Scientist: The target is a peroxidase-related enzyme from an Actinomycetota bacterium.

Target sequence: MSWIETIEPESASGELAEIYSELMKSHGGVDQVMKVHSLRPATMSAHLSLYQSVLHRSDNSVPRWLLEAIGVLVSSINSCNYCLDHHFEGMSRALKDRERALAIKSAIIQGGLEEIDLDVKARQALRYAFKLTTKPGKASSFWIKELRDCGFSDGEVLEINQVTAYFAYVNRVVLGLGCSSLGETLGRSPAK

Starting binder sequence: GLEDLSFDEQVIAAAEKALRVAEKFFDEMNEDNPDSPNYTEEGFLDYYDFYLYFYLKRLARQQ

Predicted complex (target, then binder):
Amino acid sequence: MSWIETIEPESASGELAEIYSELMKSHGGVDQVMKVHSLRPATMSAHLSLYQSVLHRSDNSVPRWLLEAIGVLVSSINSCNYCLDHHFEGMSRALKDRERALAIKSAIIQGGLEEIDLDVKARQALRYAFKLTTKPGKASSFWIKELRDCGFSDGEVLEINQVTAYFAYVNRVVLGLGCSSLGETLGRSPAK
Amino acid sequence: GLEDLSFDEQVIAAAEKALRVAEKFFDEMNEDNPDSPNYTEEGFLDYYDFYLYFYLKRLARQQ
Repeated sequence: MSWIETIEPESASGELAEIYSELMKSHGGVDQVMKVHSLRPATMSAHLSLYQSVLHRSDNSVPRWLLEAIGVLVSSINSCNYCLDHHFEGMSRALKDRERALAIKSAIIQGGLEEIDLDVKARQALRYAFKLTTKPGKASSFWIKELRDCGFSDGEVLEINQVTAYFAYVNRVVLGLGCSSLGETLGRSPAK
Repeated sequence: GLEDLSFDEQVIAAAEKALRVAEKFFDEMNEDNPDSPNYTEEGFLDYYDFYLYFYLKRLARQQ
């Protein structure tokens, strides 16, 4: 549920019905974070396209678990439990190691990240996402150099930047419109 | 351990731990990149801010 009116899939017509039909086919259902766009279907379509392009592309080079971990970190900083819970499940699935996923989530939420055995690339990606989330106005080319120095390509830098920015966007959609995960399947991903 | 300290002492201990961890990771990167422009006080403070966040978050949760 959310704080504004939404149109359920069974009541949808026109453009909205087409977008809902795509979501039902690709994800097996429609989450509240998408339904909250229903009064302006063009924003739902744009959001879905961005979401799929930053997080669900098979040709991304940054490991999926790290992209999800960035999402968990950004959502933790912004106190967006809806997004945190959904993307923890995505991180756990990508790691195929729930114990490690829980340890990373606990370290992000409760502290102790320095105790997690993360390689240099993962640590620097999380540091970049943290800085871009808490102090975006301080960004400089030096932040890009830090990522390059630990071995990220410019394409991978873009992937890290875009997933960080996406979670800044979606955290605001969720928090600002009061999206709730009650009774919703967590971690729903495209079937591809 | 931290449970043996007053809250003020716990904050100081968390800040000291964050400083040491930030030094460790900052030195790790600087040893590999001696000509990096991040060999500055501001570059170090970025590492310190990151690790301090997690230590303070842990401390706040325990209250």

All structures and effects discussed here are computed, and none comes from a binding measurement.

What does Tyr53Asn do, in the binder's second helix?

Colleague: It brings a large predicted loss. Tyr53 rests against the target's Ile77 and Phe130, and with asparagine there the binder has no reliable modelled position. A short, polar amide is probably a poor substitute for a broad ring on this hydrophobic surface. Tyr53 stays.

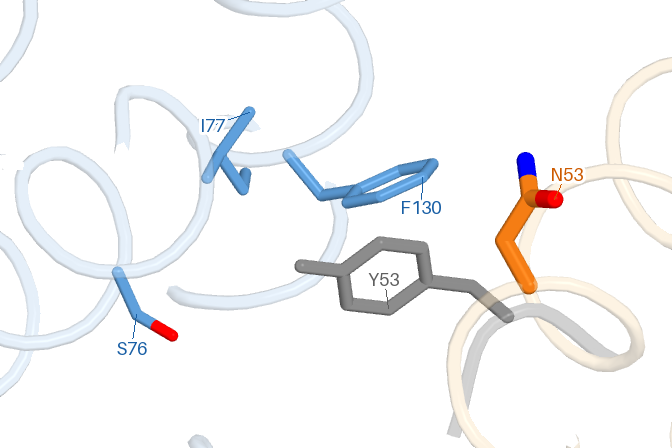
Tyr53Asn near the target's Ser76, Ile77 and Phe130, with the old side chain in gray, the new one in orange and target residues in blue. Each close-up shows one of several predicted models, with close polar atoms joined by dashes; the text counts only contacts that most of the models share.

Scientist: And Asp49Lys, a turn earlier in that helix?

Colleague: The calculation disfavors it. Asp49 forms a salt bridge with the target's Lys135, whereas the variant cannot be placed with confidence. Reversing the charge likely turns attraction into repulsion, so the aspartate is kept.

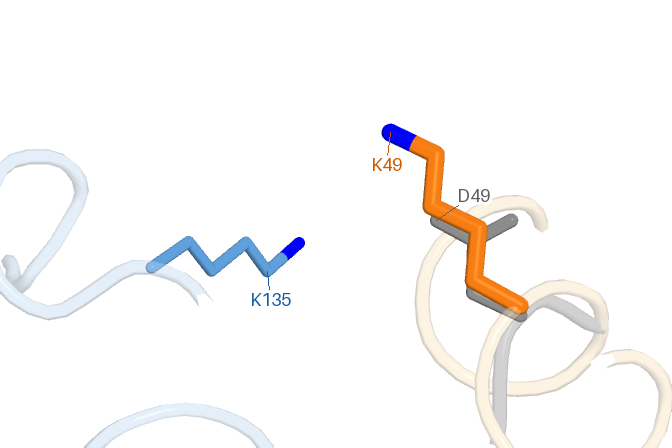
Asp49Lys beside the target's Lys135.

Scientist: How does Phe25Tyr fare, in the first helix?

Colleague: The modelled interaction gets stronger. Both rings lie against the target's Arg123, so the contacts don't explain the gain. The added hydroxyl may suit these charged surroundings, though no new hydrogen bond appears. This becomes the best design so far.

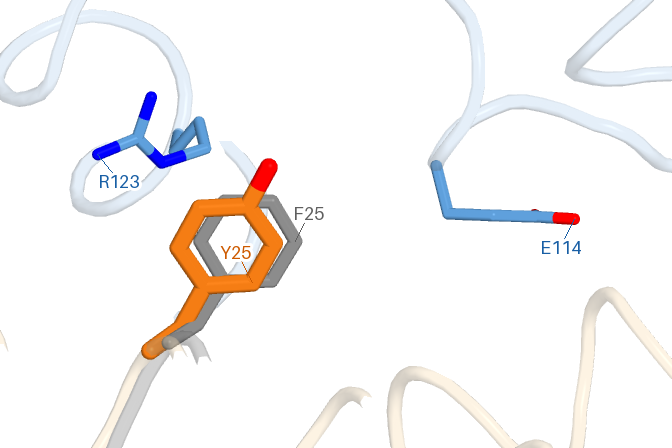
Phe25Tyr with the target's Glu114 and Arg123.

Scientist: What about adding Arg58Lys, toward the end of the second helix?

Colleague: Predicted affinity is essentially unchanged. Arg58 pairs with the target's Glu114, while lysine pairs with Glu115 and makes a backbone-to-backbone hydrogen bond with Gln110. Either positive side chain seems able to find a partner on this acidic patch. The best design so far retains arginine.

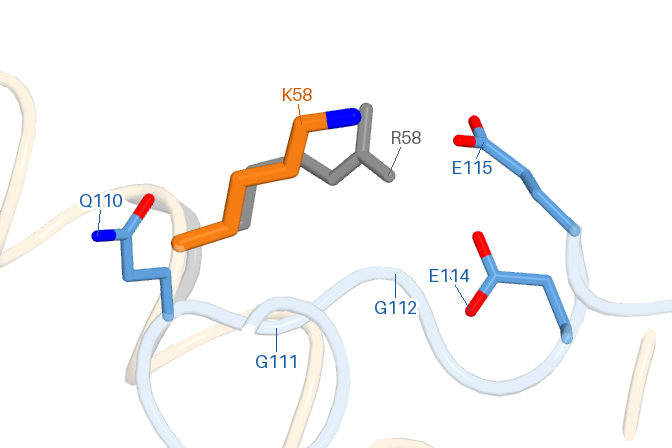
Arg58Lys alongside the target's Gln110, Gly111, Glu114 and Glu115.

Scientist: What happens with Gly43Ala, in the same helix?

Colleague: It is favored by the calculation and carried forward. Glycine has no lasting contact with the target, but alanine's methyl group reaches the target's Phe142. The nearby binder loop also changes partners: Ser36 hydrogen-bonds to Lys145, and Tyr39 meets Phe142 and hydrogen-bonds to Asp149. Meanwhile, the binder's Pro37 leaves Phe142 and Lys145, and its Met29 leaves Cys150. The gain may come from the added packing, those loop contacts, or alanine's greater tendency to form a helix.

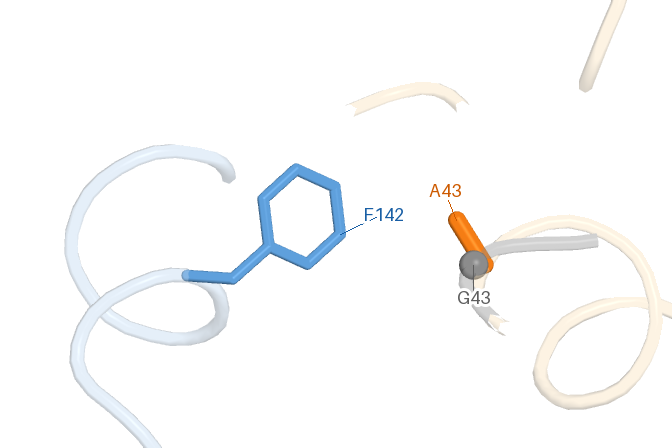
Gly43Ala next to the target's Phe142.

Scientist: And Phe50Met, midway along that helix?

Colleague: That is expected to reduce affinity sharply. Phe50 nestles among the target's Leu113, Leu126, Arg127 and Phe130, and methionine leaves the binding arrangement uncertain. Although methionine is hydrophobic too, its flexible chain presumably cannot fill the site as a flat, rigid ring does. Phe50 remains.

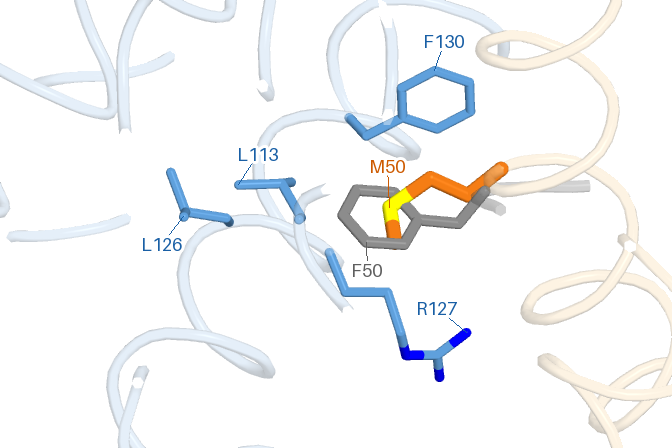
Phe50Met among the target's Leu113, Leu126, Arg127 and Phe130.

Scientist: What does Asn33Met do, in the loop between the binder's helices?

Colleague: The calculation shows no real difference. Asparagine and methionine both lean on the target's Asp149, which suggests that this contact doesn't depend on the amide. The replacement isn't adopted.

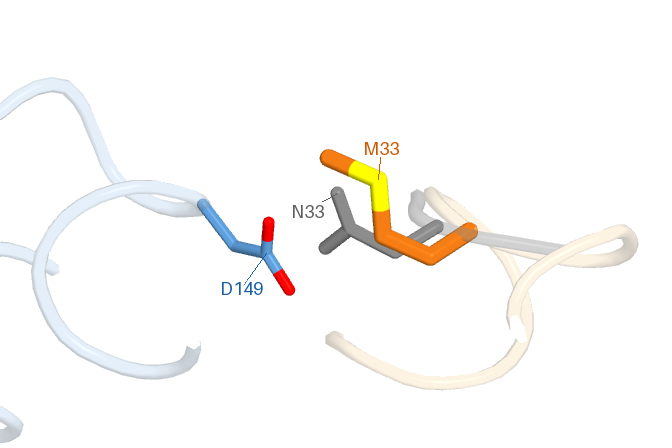
Asn33Met beside the target's Asp149.

Scientist: How about Asn33Thr + Ser36Asn + Ala43Leu + Lys57Gln, spanning the loop and second helix?

Colleague: Together they weaken the modelled interaction. Thr33 loses the contact with the target's Asp149, Asn36 loses the hydrogen bond to Lys145, and Gln57 only grazes Ile109, where lysine's long chain rested. Leu43 still touches Phe142.

Elsewhere, the binder's Tyr39 lets go of Phe142 and Asp149, and its Tyr51 no longer packs against Glu114. New contacts from the binder's Lys17 to Glu114, and from Met29 to Val120 and Cys150, apparently don't compensate. No single replacement can be blamed, and the set is dropped.

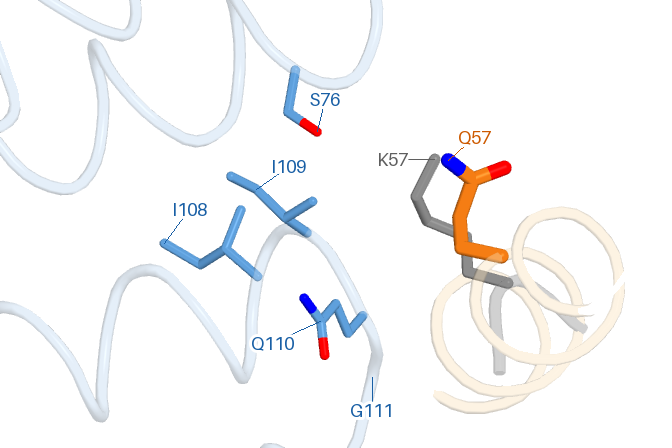
Lys57Gln, one of the combined replacements, near the target's Ile108, Ile109 and Gln110.

Scientist: What comes of Val21Ile + Phe50Tyr + Lys57Val + Arg58Glu, across both helices?

Colleague: A large predicted loss, with the binder shifting on the target. Ile21 no longer touches the target's Glu114, and Val57 loses Ile109. Glu58 gives up both the backbone bond to Gln110 and the salt bridge that arginine makes with Glu115 in the best design so far. Tyr50 keeps Leu113, Arg127 and Phe130 but trades Leu126 for Gly111.

The binder's Tyr25 and Glu28 also leave Arg123, and Met29 leaves Asp149, while Tyr25 finds Glu114 and Glu42 reaches Ser140 and Phe142. An acid facing an acidic patch and a hydroxyl in a largely hydrophobic site are both plausible causes, but their effects can't be separated. None of these replacements is kept.

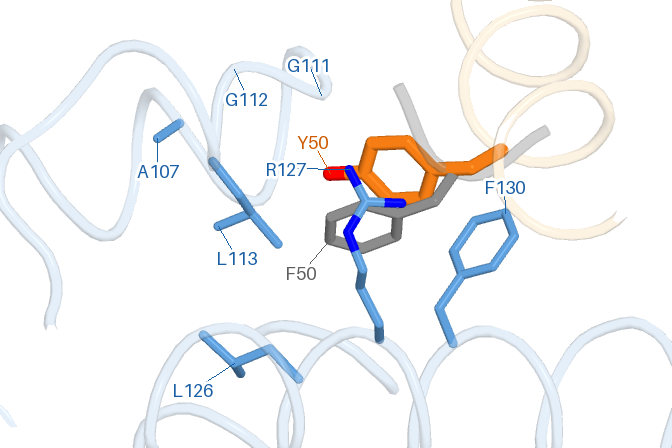
Phe50Tyr, from this combination, with the target's Gly111, Leu113, Leu126, Arg127 and Phe130.

Scientist: And Glu28His by itself, in the first helix?

Colleague: It is expected to reduce affinity. Glu28 forms a salt bridge with the target's Arg123, whereas histidine merely brushes Val120. A mostly neutral ring cannot supply the negative charge, which probably accounts for the loss. Glu28 stays.

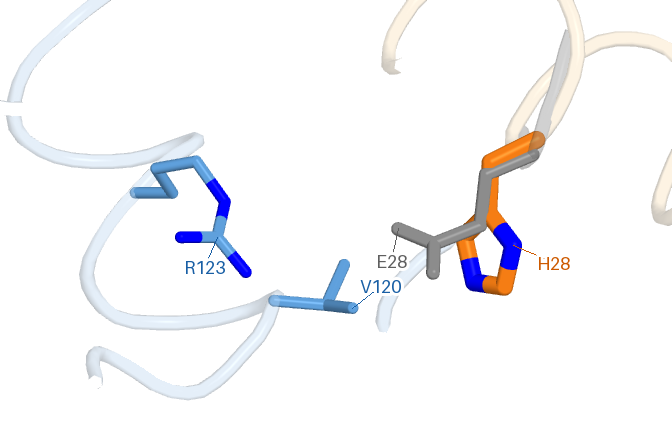
Glu28His near the target's Val120 and Arg123.

Scientist: What about Asp46Glu + Phe50Tyr + Tyr53Lys + Arg61Gln, all along the second helix?

Colleague: The calculation strongly disfavors the combination and gives it no dependable pose. In the best design so far, Asp46 forms salt bridges with the target's Lys131 and Lys135, Phe50 and Tyr53 share Phe130, and Arg61 lies against Gln110. The variant lengthens the acid, adds a hydroxyl to one ring, swaps the other for a charged chain and removes the charge at 61. Losing the ring at 53 may matter, given Tyr53Asn, but this variant doesn't isolate it. The set is discarded.

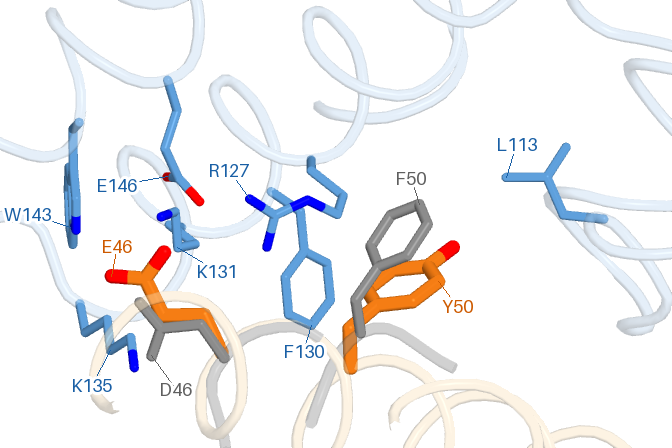
Phe50Tyr and Asp46Glu, with the variant laid onto the earlier design's pose, near the target's Leu113, Arg127, Phe130, Lys131 and Lys135.

Scientist: How does Asn33His + Ser36Glu + Asn38Gly + Arg58Lys fare, in the loop and second helix?

Colleague: It gives a predicted gain and becomes the best design so far. His33 keeps the contact with the target's Asp149 and adds a hydrogen bond to its backbone. Lys58 retains the backbone bond to Gln110, lies against Gly111, and pairs with Glu114 as well as Glu115. The binder's Pro37 regains Lys145, and its Tyr39 reaches Glu146.

Some contacts fade: Glu36 only skims Lys145, to which serine was hydrogen-bonded, and Gly38 hardly reaches Phe142, where asparagine rested. Since Arg58Lys alone made no difference, the loop replacements may contribute, but the credit belongs to the group.

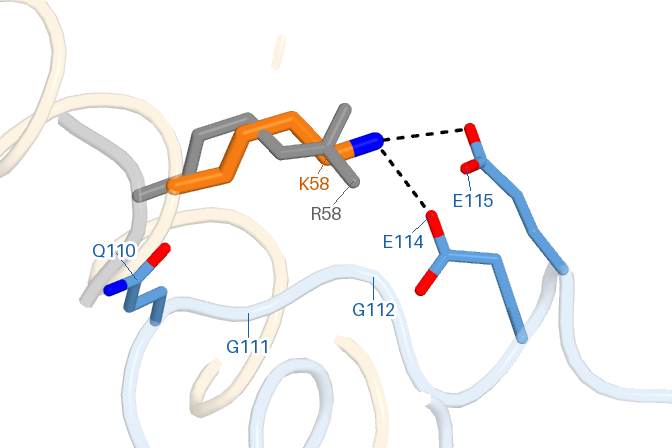
Arg58Lys, as part of this combination, facing the target's Gln110, Gly111, Glu114 and Glu115.

Scientist: What does Phe50Leu do to that design?

Colleague: The modelled interaction gets much weaker. In place of the ring's fit against the target's Leu113, Leu126, Arg127 and Phe130, there is no convincing docked arrangement. Leucine is smaller and branched, and as with methionine, hydrophobicity alone seems insufficient. Phenylalanine is retained.

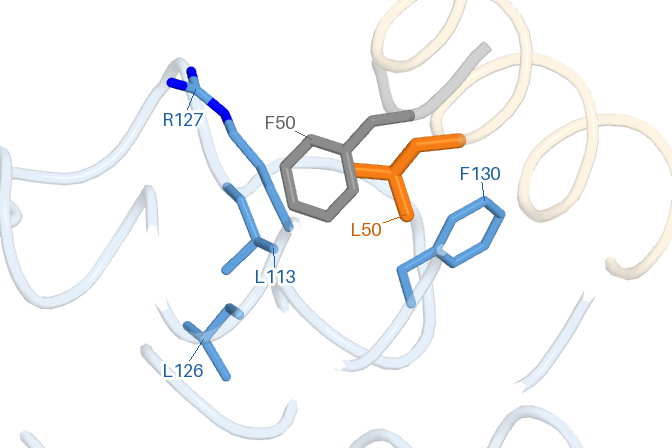
Phe50Leu surrounded by the target's Leu113, Leu126, Arg127 and Phe130.

Scientist: And Glu36Leu, in the loop?

Colleague: The calculation disfavors it. Glutamate makes only glancing contact with the target's Lys145, and leucine does no more with Lys145 and Asp149, while the binder's Pro37 loses its packing against Lys145. A hydrophobic side chain may be ill suited to these charged neighbors, though such faint contacts explain little. Glu36 stays.

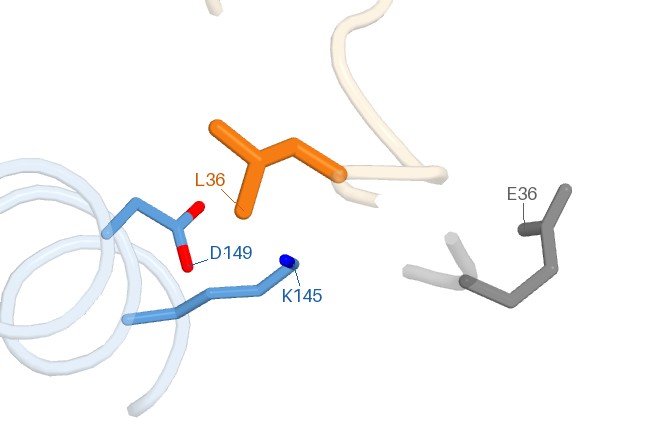
Glu36Leu near the target's Lys145 and Asp149, with the old binder laid onto the new pose.

Scientist: What about Glu36Asn?

Colleague: Predicted affinity stays about level. Asparagine replaces the faint touch on the target's Lys145 with packing against Phe142 and a hydrogen bond to Asp149. However, the binder's Pro37 loses Lys145, Tyr39 loses Glu146, and Lys58 loses Gly111. These changes may cancel, and the position apparently doesn't require a negative charge. Glutamate is kept.

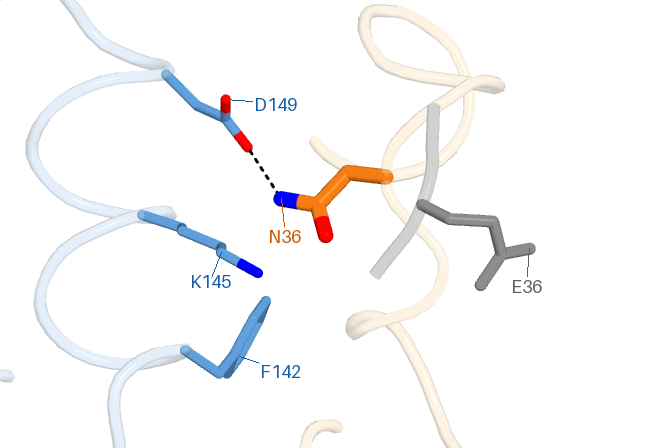
Glu36Asn with the target's Phe142, Lys145 and Asp149.

Scientist: Which design comes out best overall?

Colleague: The one carrying Phe25Tyr + Asn33His + Ser36Glu + Asn38Gly + Gly43Ala + Arg58Lys. The calculation favors it over the start by a wide margin and models its interface with confidence.

Final binder sequence: GLEDLSFDEQVIAAAEKALRVAEKYFDEMNEDHPDEPGYTEEAFLDYYDFYLYFYLKKLARQQ

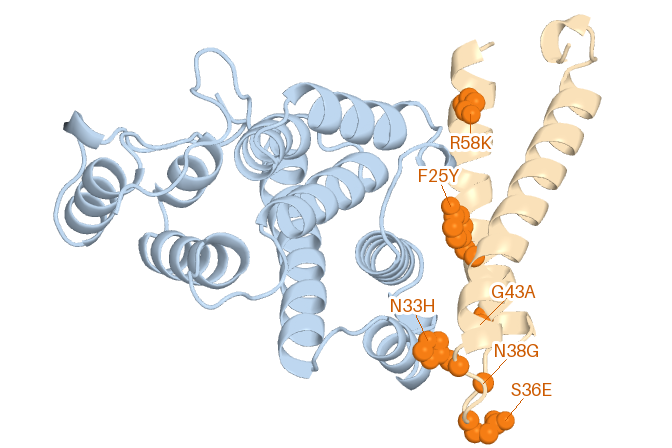
The whole final complex, with the target in pale blue, the binder in pale orange and side chains that differ from the start as orange spheres.

Scientist: So what does this target want from a binder?

Colleague: The predictions favor an aromatic face on the binder's second helix, with Phe50 among the target's Leu113, Leu126, Arg127 and Phe130, and Tyr53 against Phe130. The binder's Phe54 sits against Leu73, Ile108, Gly111 and Leu113, and Tyr47 and Tyr55 hydrogen-bond to Gln124 and Glu114, though these three were never varied.

Around that face, they favor complementary charges: binder acids at 28 for Arg123, at 46 for Lys131 and Lys135, and at 49 for Lys135, with lysine or arginine at 58 for Glu114 and Glu115. They also prefer the binder's Tyr25 against Arg123 and Ala43 against Phe142. Its loop is more tolerant, with His33 at Asp149 belonging to a favored combination and either glutamate or asparagine serving at 36.

They disfavor methionine or leucine at 50, asparagine at 53, lysine at 49, histidine at 28 and leucine at 36. Tyrosine at 50 and glutamate at 58 also look risky, although both appear only in combinations.